# Side-chain changes in a minibinder for a PadR family regulator

The target is a PadR family transcriptional regulator from Natrialbaceae, or possibly one domain of it: MEQRELAKLGILGVLAETESATIESVHKLLTHNFGRYWGASTGILVPTMNQLKTDGYVEQVSVDGSDVAYRMTDPGRDHLQSLLTATIEDVSDPSSRPVLMIKLGYLHHLSVSAQREEIQQLKDQLRSERENVRSLQDLHATEIDDRDASGYRRELYDLRIRIIDALLEWLATVEPPRISEH

The starting design is a 74-residue minibinder: FAREFFRMNEKIERLMEERGVSEEFKERIIRVFFELGSEFSYIEFNLPESSPEFKRRFARIMDILEDAKREVLS

The predicted pose of the binder on its target:
Amino acid sequence: MEQRELAKLGILGVLAETESATIESVHKLLTHNFGRYWGASTGILVPTMNQLKTDGYVEQVSVDGSDVAYRMTDPGRDHLQSLLTATIEDVSDPSSRPVLMIKLGYLHHLSVSAQREEIQQLKDQLRSERENVRSLQDLHATEIDDRDASGYRRELYDLRIRIIDALLEWLATVEPPRISEH
Amino acid sequence: FAREFFRMNEKIERLMEERGVSEEFKERIIRVFFELGSEFSYIEFNLPESSPEFKRRFARIMDILEDAKREVLS
Repeated sequence: MEQRELAKLGILGVLAETESATIESVHKLLTHNFGRYWGASTGILVPTMNQLKTDGYVEQVSVDGSDVAYRMTDPGRDHLQSLLTATIEDVSDPSSRPVLMIKLGYLHHLSVSAQREEIQQLKDQLRSERENVRSLQDLHATEIDDRDASGYRRELYDLRIRIIDALLEWLATVEPPRISEH
Repeated sequence: FAREFFRMNEKIERLMEERGVSEEFKERIIRVFFELGSEFSYIEFNLPESSPEFKRRFARIMDILEDAKREVLS
């Protein structure tokens, strides 16, 4: 996801939970919720908010005449739904971590059934990638027989699998229960 | 400090819209915002706001923004 698209998701996520917010408040909340490096340059926030305003997803609200605050519009709420359901291309790639974190951080703005669908899609993608890494691990074991010369490289396949397993375990823990399963 | 940074970005964006700058020019200025935002995030996370190093690097960020503003007005 491009930095602008990630920032749109972050901004709309914050505005879904506040009546209005200034750019400074959006910055502070994203940093507190997702960390200092939540995935986009702080410099992108003003241009991204202006784009959201031009597109009709937010509107300007004056708080005291010198500071500008923004509020999400009804089209903005619909756009947030789109962003929360957008497919993450490669969920195991470290470059996908920011979009994954912010998506999960605001996933509760979807219906419970949509939340389950998004979590199931993530699980399916992770299981597919785990099988891919296992295949690479097996190929490495049969084609490269110099274990001591490989050092940590042989162990990196195992590390990649362990990270995927941790994500899968966590997703199972947070997944909303189905009503029929009590 | 974040308030000053964002207010200057907002001011420059408004000036560019008033002047009707080309999209090429606007994209160049937005790239400057991205680079300065990265530097601002770095000092915000790694330095105390009271430290002389924070203040010096923030002043440098604002100086570059002033130069960008001057370029819009030229």

The site is mostly helical. The target's Ile23, Glu24, His27, Thr42 and Leu45 surround the binder's Phe6, while target Gly43, Val46 and Pro47 form a largely nonpolar patch nearby. Target Arg4, Arg36 and Asp67 offer charged partners. The binder meets this surface with its first two helices.

All structures and binding outcomes here are computed, and only experiments could confirm them. Each candidate is built on the running best, initially the starting design, and compared with it. Residues belong to the binder unless marked as the target's.

## Glu13Ala/Asn46Asp

Is predicted binding up, down or flat after Glu13Ala/Asn46Asp? Up. On helix 2, Asn46 only grazes target Arg36 and Tyr37, whereas the negatively charged Asp46 forms a salt bridge with that arginine. On helix 1, Ala13 gives up the glutamate's packing against target Val46 and Pro47 and its hydrogen bond to target Asn50. Elsewhere, Arg7 and Ser38 gain hydrogen bonds to target Ser66 and Ser41, respectively.

The new polar contacts may outweigh the losses, though neither change is tested alone. Both enter the running best.

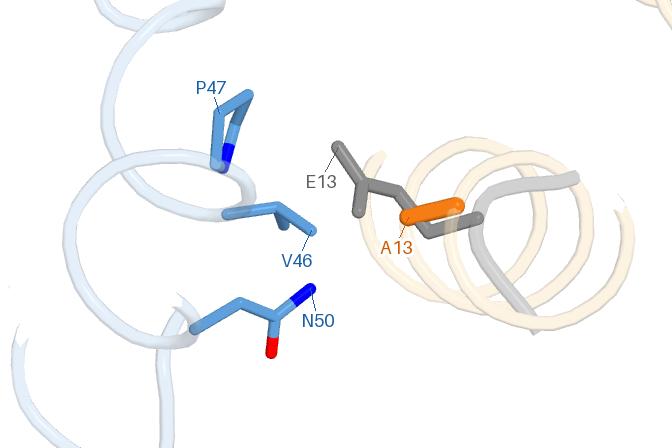
Glu13Ala beside target Val46, Pro47 and Asn50, with the old side chain gray, the new one orange and target residues blue. Here and below, any dashes link polar atoms that lie close in one sampled model; the description keeps to bonds found in a majority of the models.

## Phe33Ser

Does Phe33Ser tend to improve or spoil modelled binding? It spoils it badly. Phe33, on helix 2, rests against target Gly43 and Pro47, and with serine there the binder has no reliable placement. A small polar side chain probably cannot cover this patch as a flat ring does. Phe33 stays.

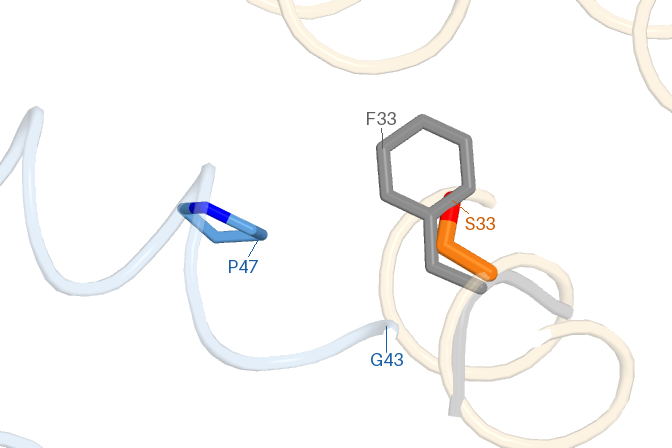
Phe33Ser with target Gly43 and Pro47.

## Phe6Trp

With Phe6Trp, would you expect a stronger or weaker binder? Much weaker, by prediction. Phe6 reaches from helix 1 into the pocket of target Ile23, Glu24, His27, Thr42 and Leu45, and no convincing complex emerges with tryptophan. Both residues are aromatic, so the pocket seems particular about size or shape. The change is dropped.

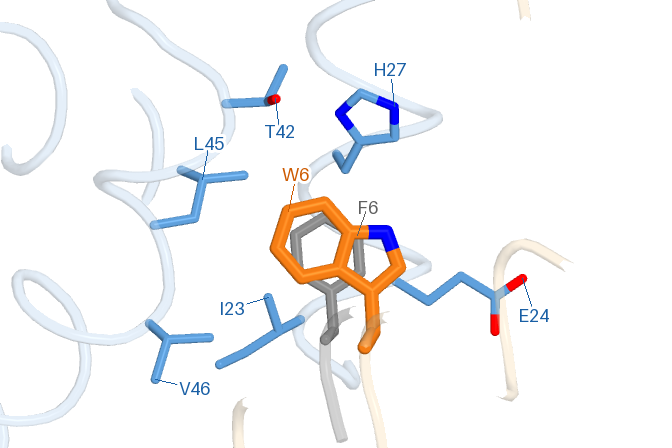
Phe6Trp among target Ile23, Glu24, His27, Thr42, Leu45 and Val46.

## Phe5Met/Phe40Tyr

Does Phe5Met/Phe40Tyr weaken predicted binding? Yes, greatly, and the binder's position becomes uncertain. Phe5, on helix 1, only brushes target Thr42 and Gly43, and Phe40, on helix 2, has no consistent target partner. These contacts do not explain so large a loss. Neither change is kept.

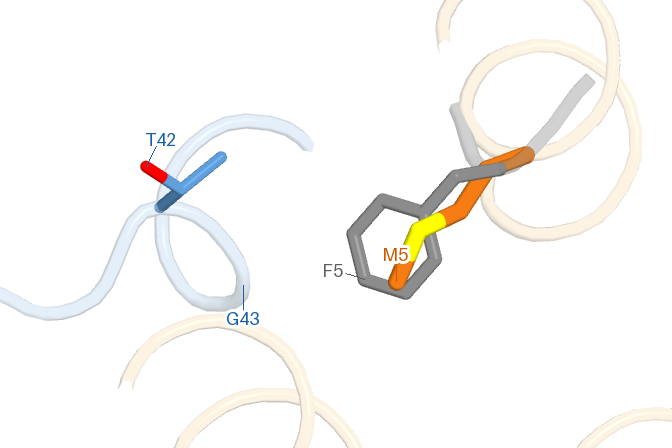
Phe5Met laid onto the earlier design's pose, near target Thr42 and Gly43.

## Arg3Leu/Phe45Asn

Is computed binding preserved with Arg3Leu/Phe45Asn? No, it is sharply reduced. Arg3, on helix 1, forms salt bridges with target Glu24 and Asp67, and Phe45, on helix 2, lies against target Arg36. The candidate has no dependable bound arrangement. Losing the positive charge, the ring that covers the target arginine, or both could be responsible, and the running best stands.

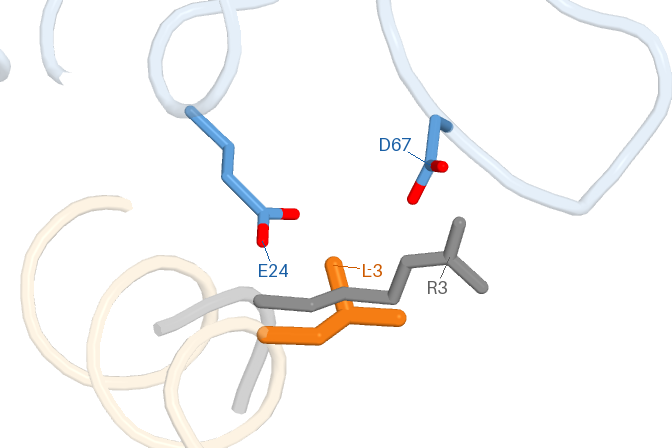
Arg3Leu with target Glu24 and Asp67.

## Phe33Tyr/Glu44Gln

Up, down or flat: where does predicted binding go after Phe33Tyr/Glu44Gln? Far down. Tyrosine adds a hydroxyl to the ring that covers target Gly43 and Pro47. Glutamine removes the charge from Glu44, the helix 2 residue that hydrogen-bonds to target His27. Both changes look conservative, yet the candidate cannot be placed reliably, and their effects cannot be separated. Both are discarded.

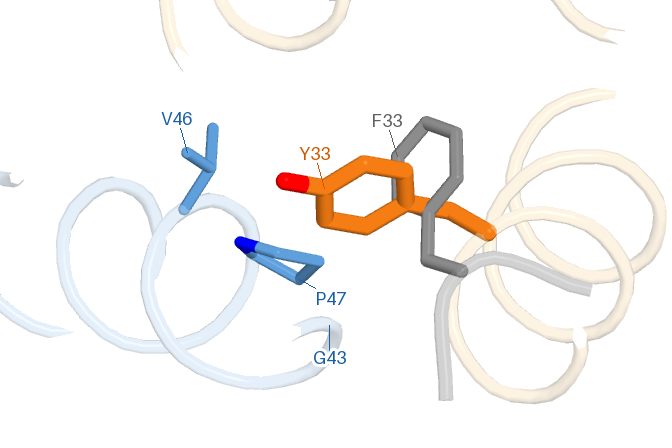
Phe33Tyr with target Gly43, Val46 and Pro47.

## Phe33His/Phe34Glu

Would Phe33His/Phe34Glu improve or spoil binding? It is predicted to spoil it severely. Phe33 covers target Gly43 and Pro47, while Phe34 leans on target Gln3 and Ser41 and bonds to that serine through its backbone. With both made polar, no credible complex results. Given the Phe33Ser outcome, losing Phe33 may be enough to explain this. The pair is set aside.

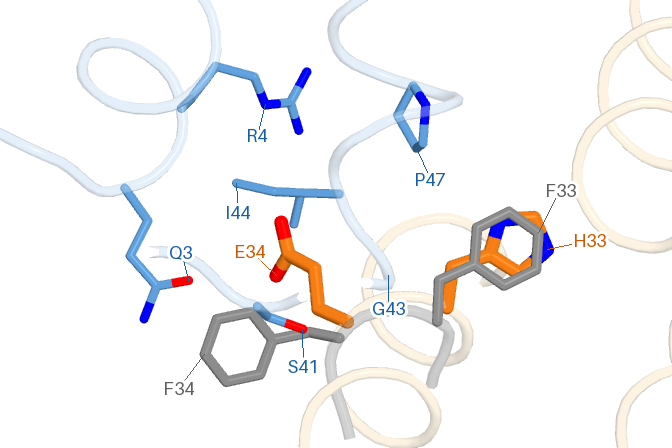
Phe33His/Phe34Glu with target Gln3, Arg4, Ser41, Gly43, Ile44 and Pro47.

## Arg3Tyr/Phe6Pro

Would you call the Arg3Tyr/Phe6Pro candidate a stronger or weaker binder? Far weaker, as modelled, with no settled position on the target. Tyrosine cannot replace the salt bridges from Arg3 to target Glu24 and Asp67. Proline removes the ring from the Phe6 pocket and, lacking a backbone amide hydrogen, may also disturb helix 1. Neither is carried forward.

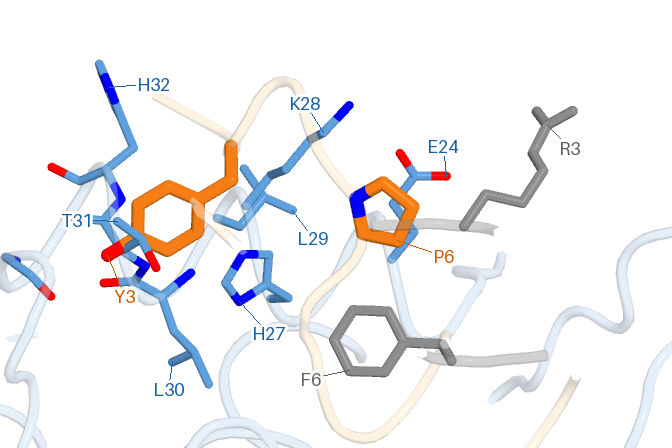
Arg3Tyr/Phe6Pro laid onto the earlier design's pose, with target residues including Glu24, His27 and Thr31.

## Phe40Ile

Does Phe40Ile make this a weaker binder? Yes, it is predicted to be weaker. Neither side chain keeps in contact with the target, but Glu44 loses its hydrogen bond to target His27 and Asp46 its salt bridge to target Arg36. New packing of Arg3 and Phe34 against target Glu24 and Ile44 does not compensate. The branched isoleucine may shift this end of helix 2, so the effect could be indirect. Phe40 remains.

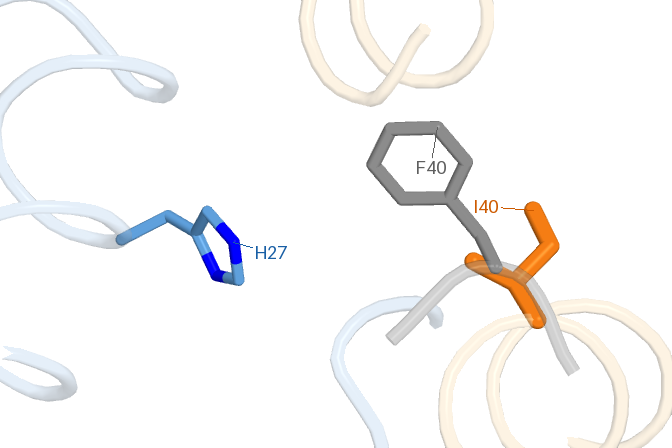
Phe40Ile with target His27.

## Phe34Lys/Ser38Asp

Is predicted binding preserved with Phe34Lys/Ser38Asp? Preserved and improved. On helix 2, Lys34 retains the backbone hydrogen bond and packing at target Ser41, and trades contact with target Gln3 for target Ile44, plausibly using its long hydrocarbon stem. Asp38 hydrogen-bonds to target Ser41, where Ser38 had a backbone hydrogen bond, and a carboxylate is a natural partner for a hydroxyl.

Glu10 also gains a hydrogen bond to target Tyr70, and Glu44 settles against target His27. The credit belongs to the pair, and both changes join the running best.

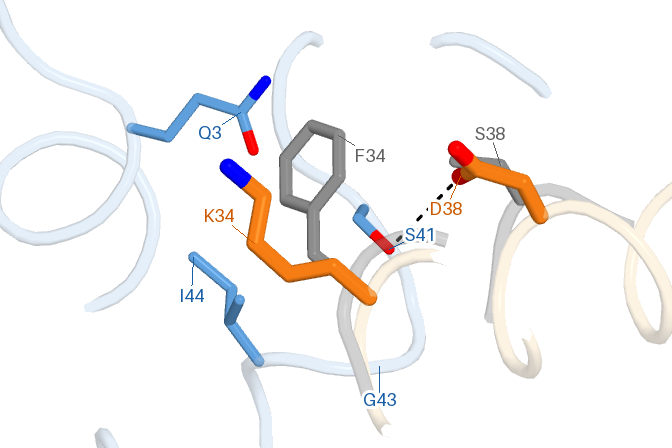
Phe34Lys/Ser38Asp with target Gln3, Ser41, Gly43 and Ile44.

## Ala2Trp/Arg3Leu

After Ala2Trp/Arg3Leu, is computed binding up, down or flat? Down. At the start of helix 1, Ala2 touches target Glu24, whereas Trp2 lies against target His27 and Thr42 and hydrogen-bonds to the histidine. Leu3 meets target Glu24 but forfeits the salt bridge to target Asp67.

The binder's Ser41 and Glu44 lose their hydrogen bonds to target Thr42 and His27, and Phe33 leaves target Gly43. The new contacts seem to come at the expense of established ones, and neither change is kept.

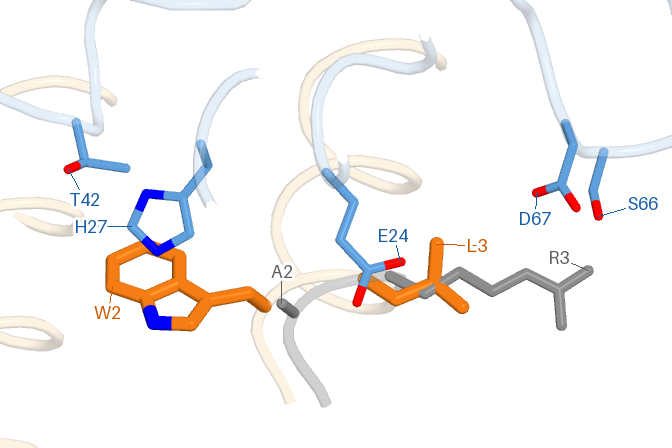
Ala2Trp/Arg3Leu with target Glu24, His27, Thr42, Ser66 and Asp67.

## Phe6Tyr

Is Phe6Tyr likely to improve or spoil binding? It spoils it in the prediction. Tyr6 still sits against target Ile23, Glu24 and His27 and adds hydrogen bonds to target His27 and Thr42, but packing with target Thr42 and Leu45 disappears. The binder's Ser41 also loses its bond to target Thr42, and Glu44 its packing with target His27. The hydroxyl apparently costs more in fit than its bonds return. Phe6 stays.

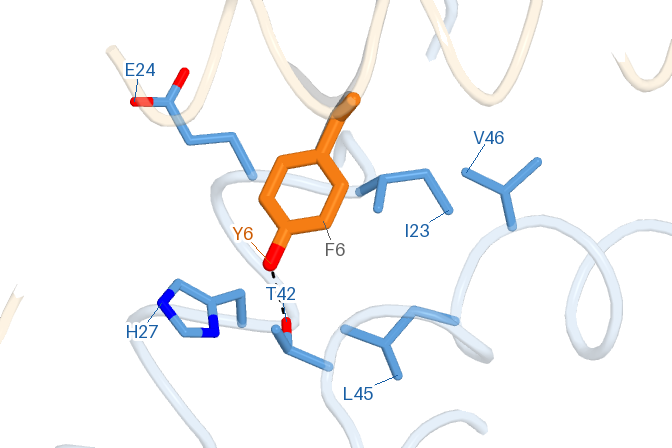
Phe6Tyr among target Ile23, Glu24, His27, Thr42, Leu45 and Val46.

## Phe6Lys/Ile30Met

Would Phe6Lys/Ile30Met give a stronger or weaker binder? A much weaker one is predicted, with no trustworthy bound structure. Lysine puts a charge where Phe6 meets target Ile23 and Leu45, and a flexible methionine replaces the helix 2 isoleucine resting on target Pro47. The other results at position 6 make lysine the likelier cause, though Met30 may contribute. Both are dropped.

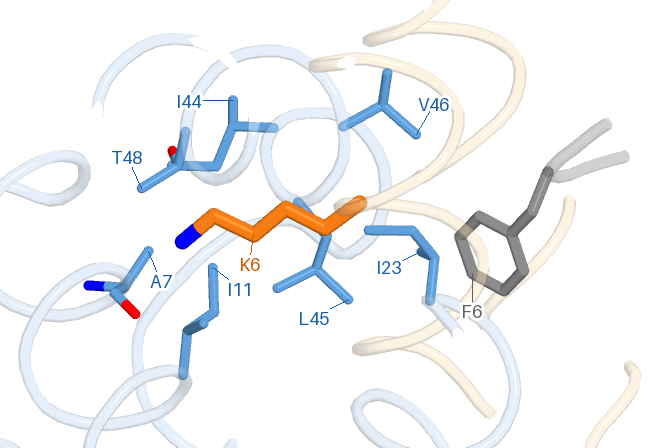
Phe6Lys laid onto the earlier design's pose, with target residues including Ile23, Ile44, Leu45 and Val46.

## Arg3His/Phe33Leu

Does Arg3His/Phe33Leu weaken modelled binding? Yes, it does. The mostly neutral His3 makes a hydrogen bond to target Asp67 in place of a salt bridge, and Leu33 only skims target Gly43 and Pro47, which the ring had covered. Arg7 and Glu10 lose their hydrogen bonds to target Ser66 and Tyr70. Either change could account for the decline, and the running best is unchanged.

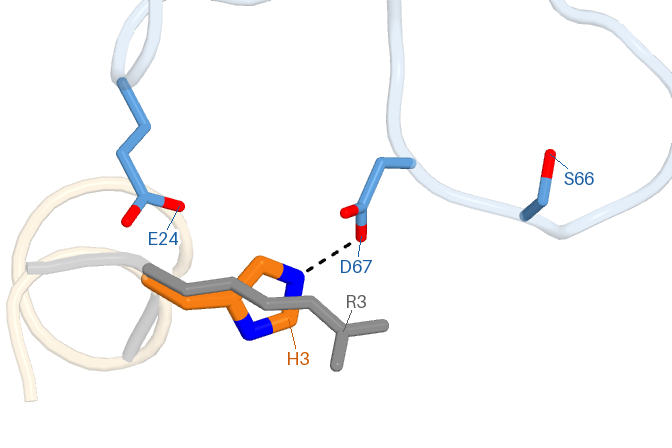
Arg3His with target Glu24, Ser66 and Asp67.

## Ala13Ser/Phe33Tyr

Does predicted binding hold up with Ala13Ser/Phe33Tyr? No, it is reduced. Ser13, like alanine, hardly reaches target Val46 and Asn50, and Tyr33 still covers target Gly43 and Pro47. Packing against target Glu24 passes from Ala2 to Arg3, and Glu44 loses its packing with target His27. These shifts explain little, although added hydroxyls may be unwelcome beside a nonpolar patch. Neither change is adopted.

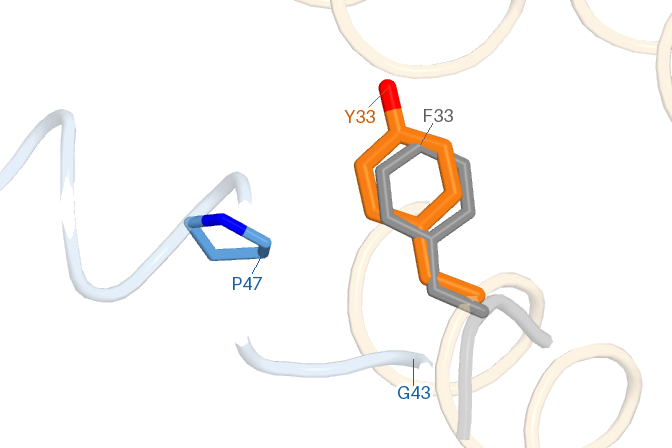
Phe33Tyr with target Gly43 and Pro47.

## Ala13Trp

Does Ala13Trp send predicted binding up or down, or leave it flat? Up. Where alanine only grazes target Val46 and Asn50, Trp13 lies against both and against target Pro47. Glu10 gains packing with target Ile23, while Ala2 and Glu44 lose theirs with target Glu24 and His27. The broad indole ring probably buries surface that alanine leaves exposed. The change is kept.

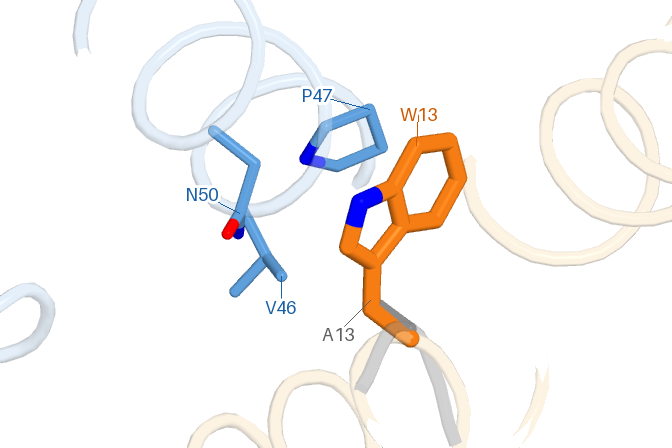
Ala13Trp with target Val46, Pro47 and Asn50.

## What the target wants from a binder

The overall best carries Glu13Trp/Phe34Lys/Ser38Asp/Asn46Asp and is predicted to bind far better than the starting design: FAREFFRMNEKIWRLMEERGVSEEFKERIIRVFKELGDEFSYIEFDLPESSPEFKRRFARIMDILEDAKREVLS

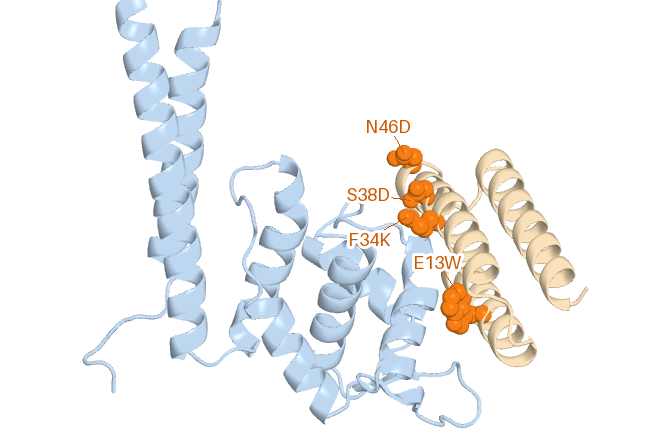
The final complex, with the target pale blue, the binder pale orange and side chains that differ from the start as orange spheres.

The predictions favor an aromatic core: phenylalanine at position 6 in the pocket around target Ile23 and Leu45, phenylalanine at 33 over target Gly43 and Pro47, and tryptophan at 13 across target Val46, Pro47 and Asn50. Ile30 and Phe45 extend the packing.

Around that core, they favor complementary charges, with Arg3 and Arg7 facing target Asp67, Glu27 facing target Arg4, and Asp46 facing target Arg36. Hydrogen bonds complete the interface. Lys34 and Asp38 engage target Ser41, while the binder's Glu10, Ser41 and Glu44 engage target Tyr70, Thr42 and His27, respectively. None of these polar positions is tested alone.

The predictions argue against replacing Phe6 or Phe33, even with another aromatic residue, and every candidate lacking Arg3 fares worse, though always alongside a second change. They also favor keeping Phe40, which appears to support the interface without steadily touching the target.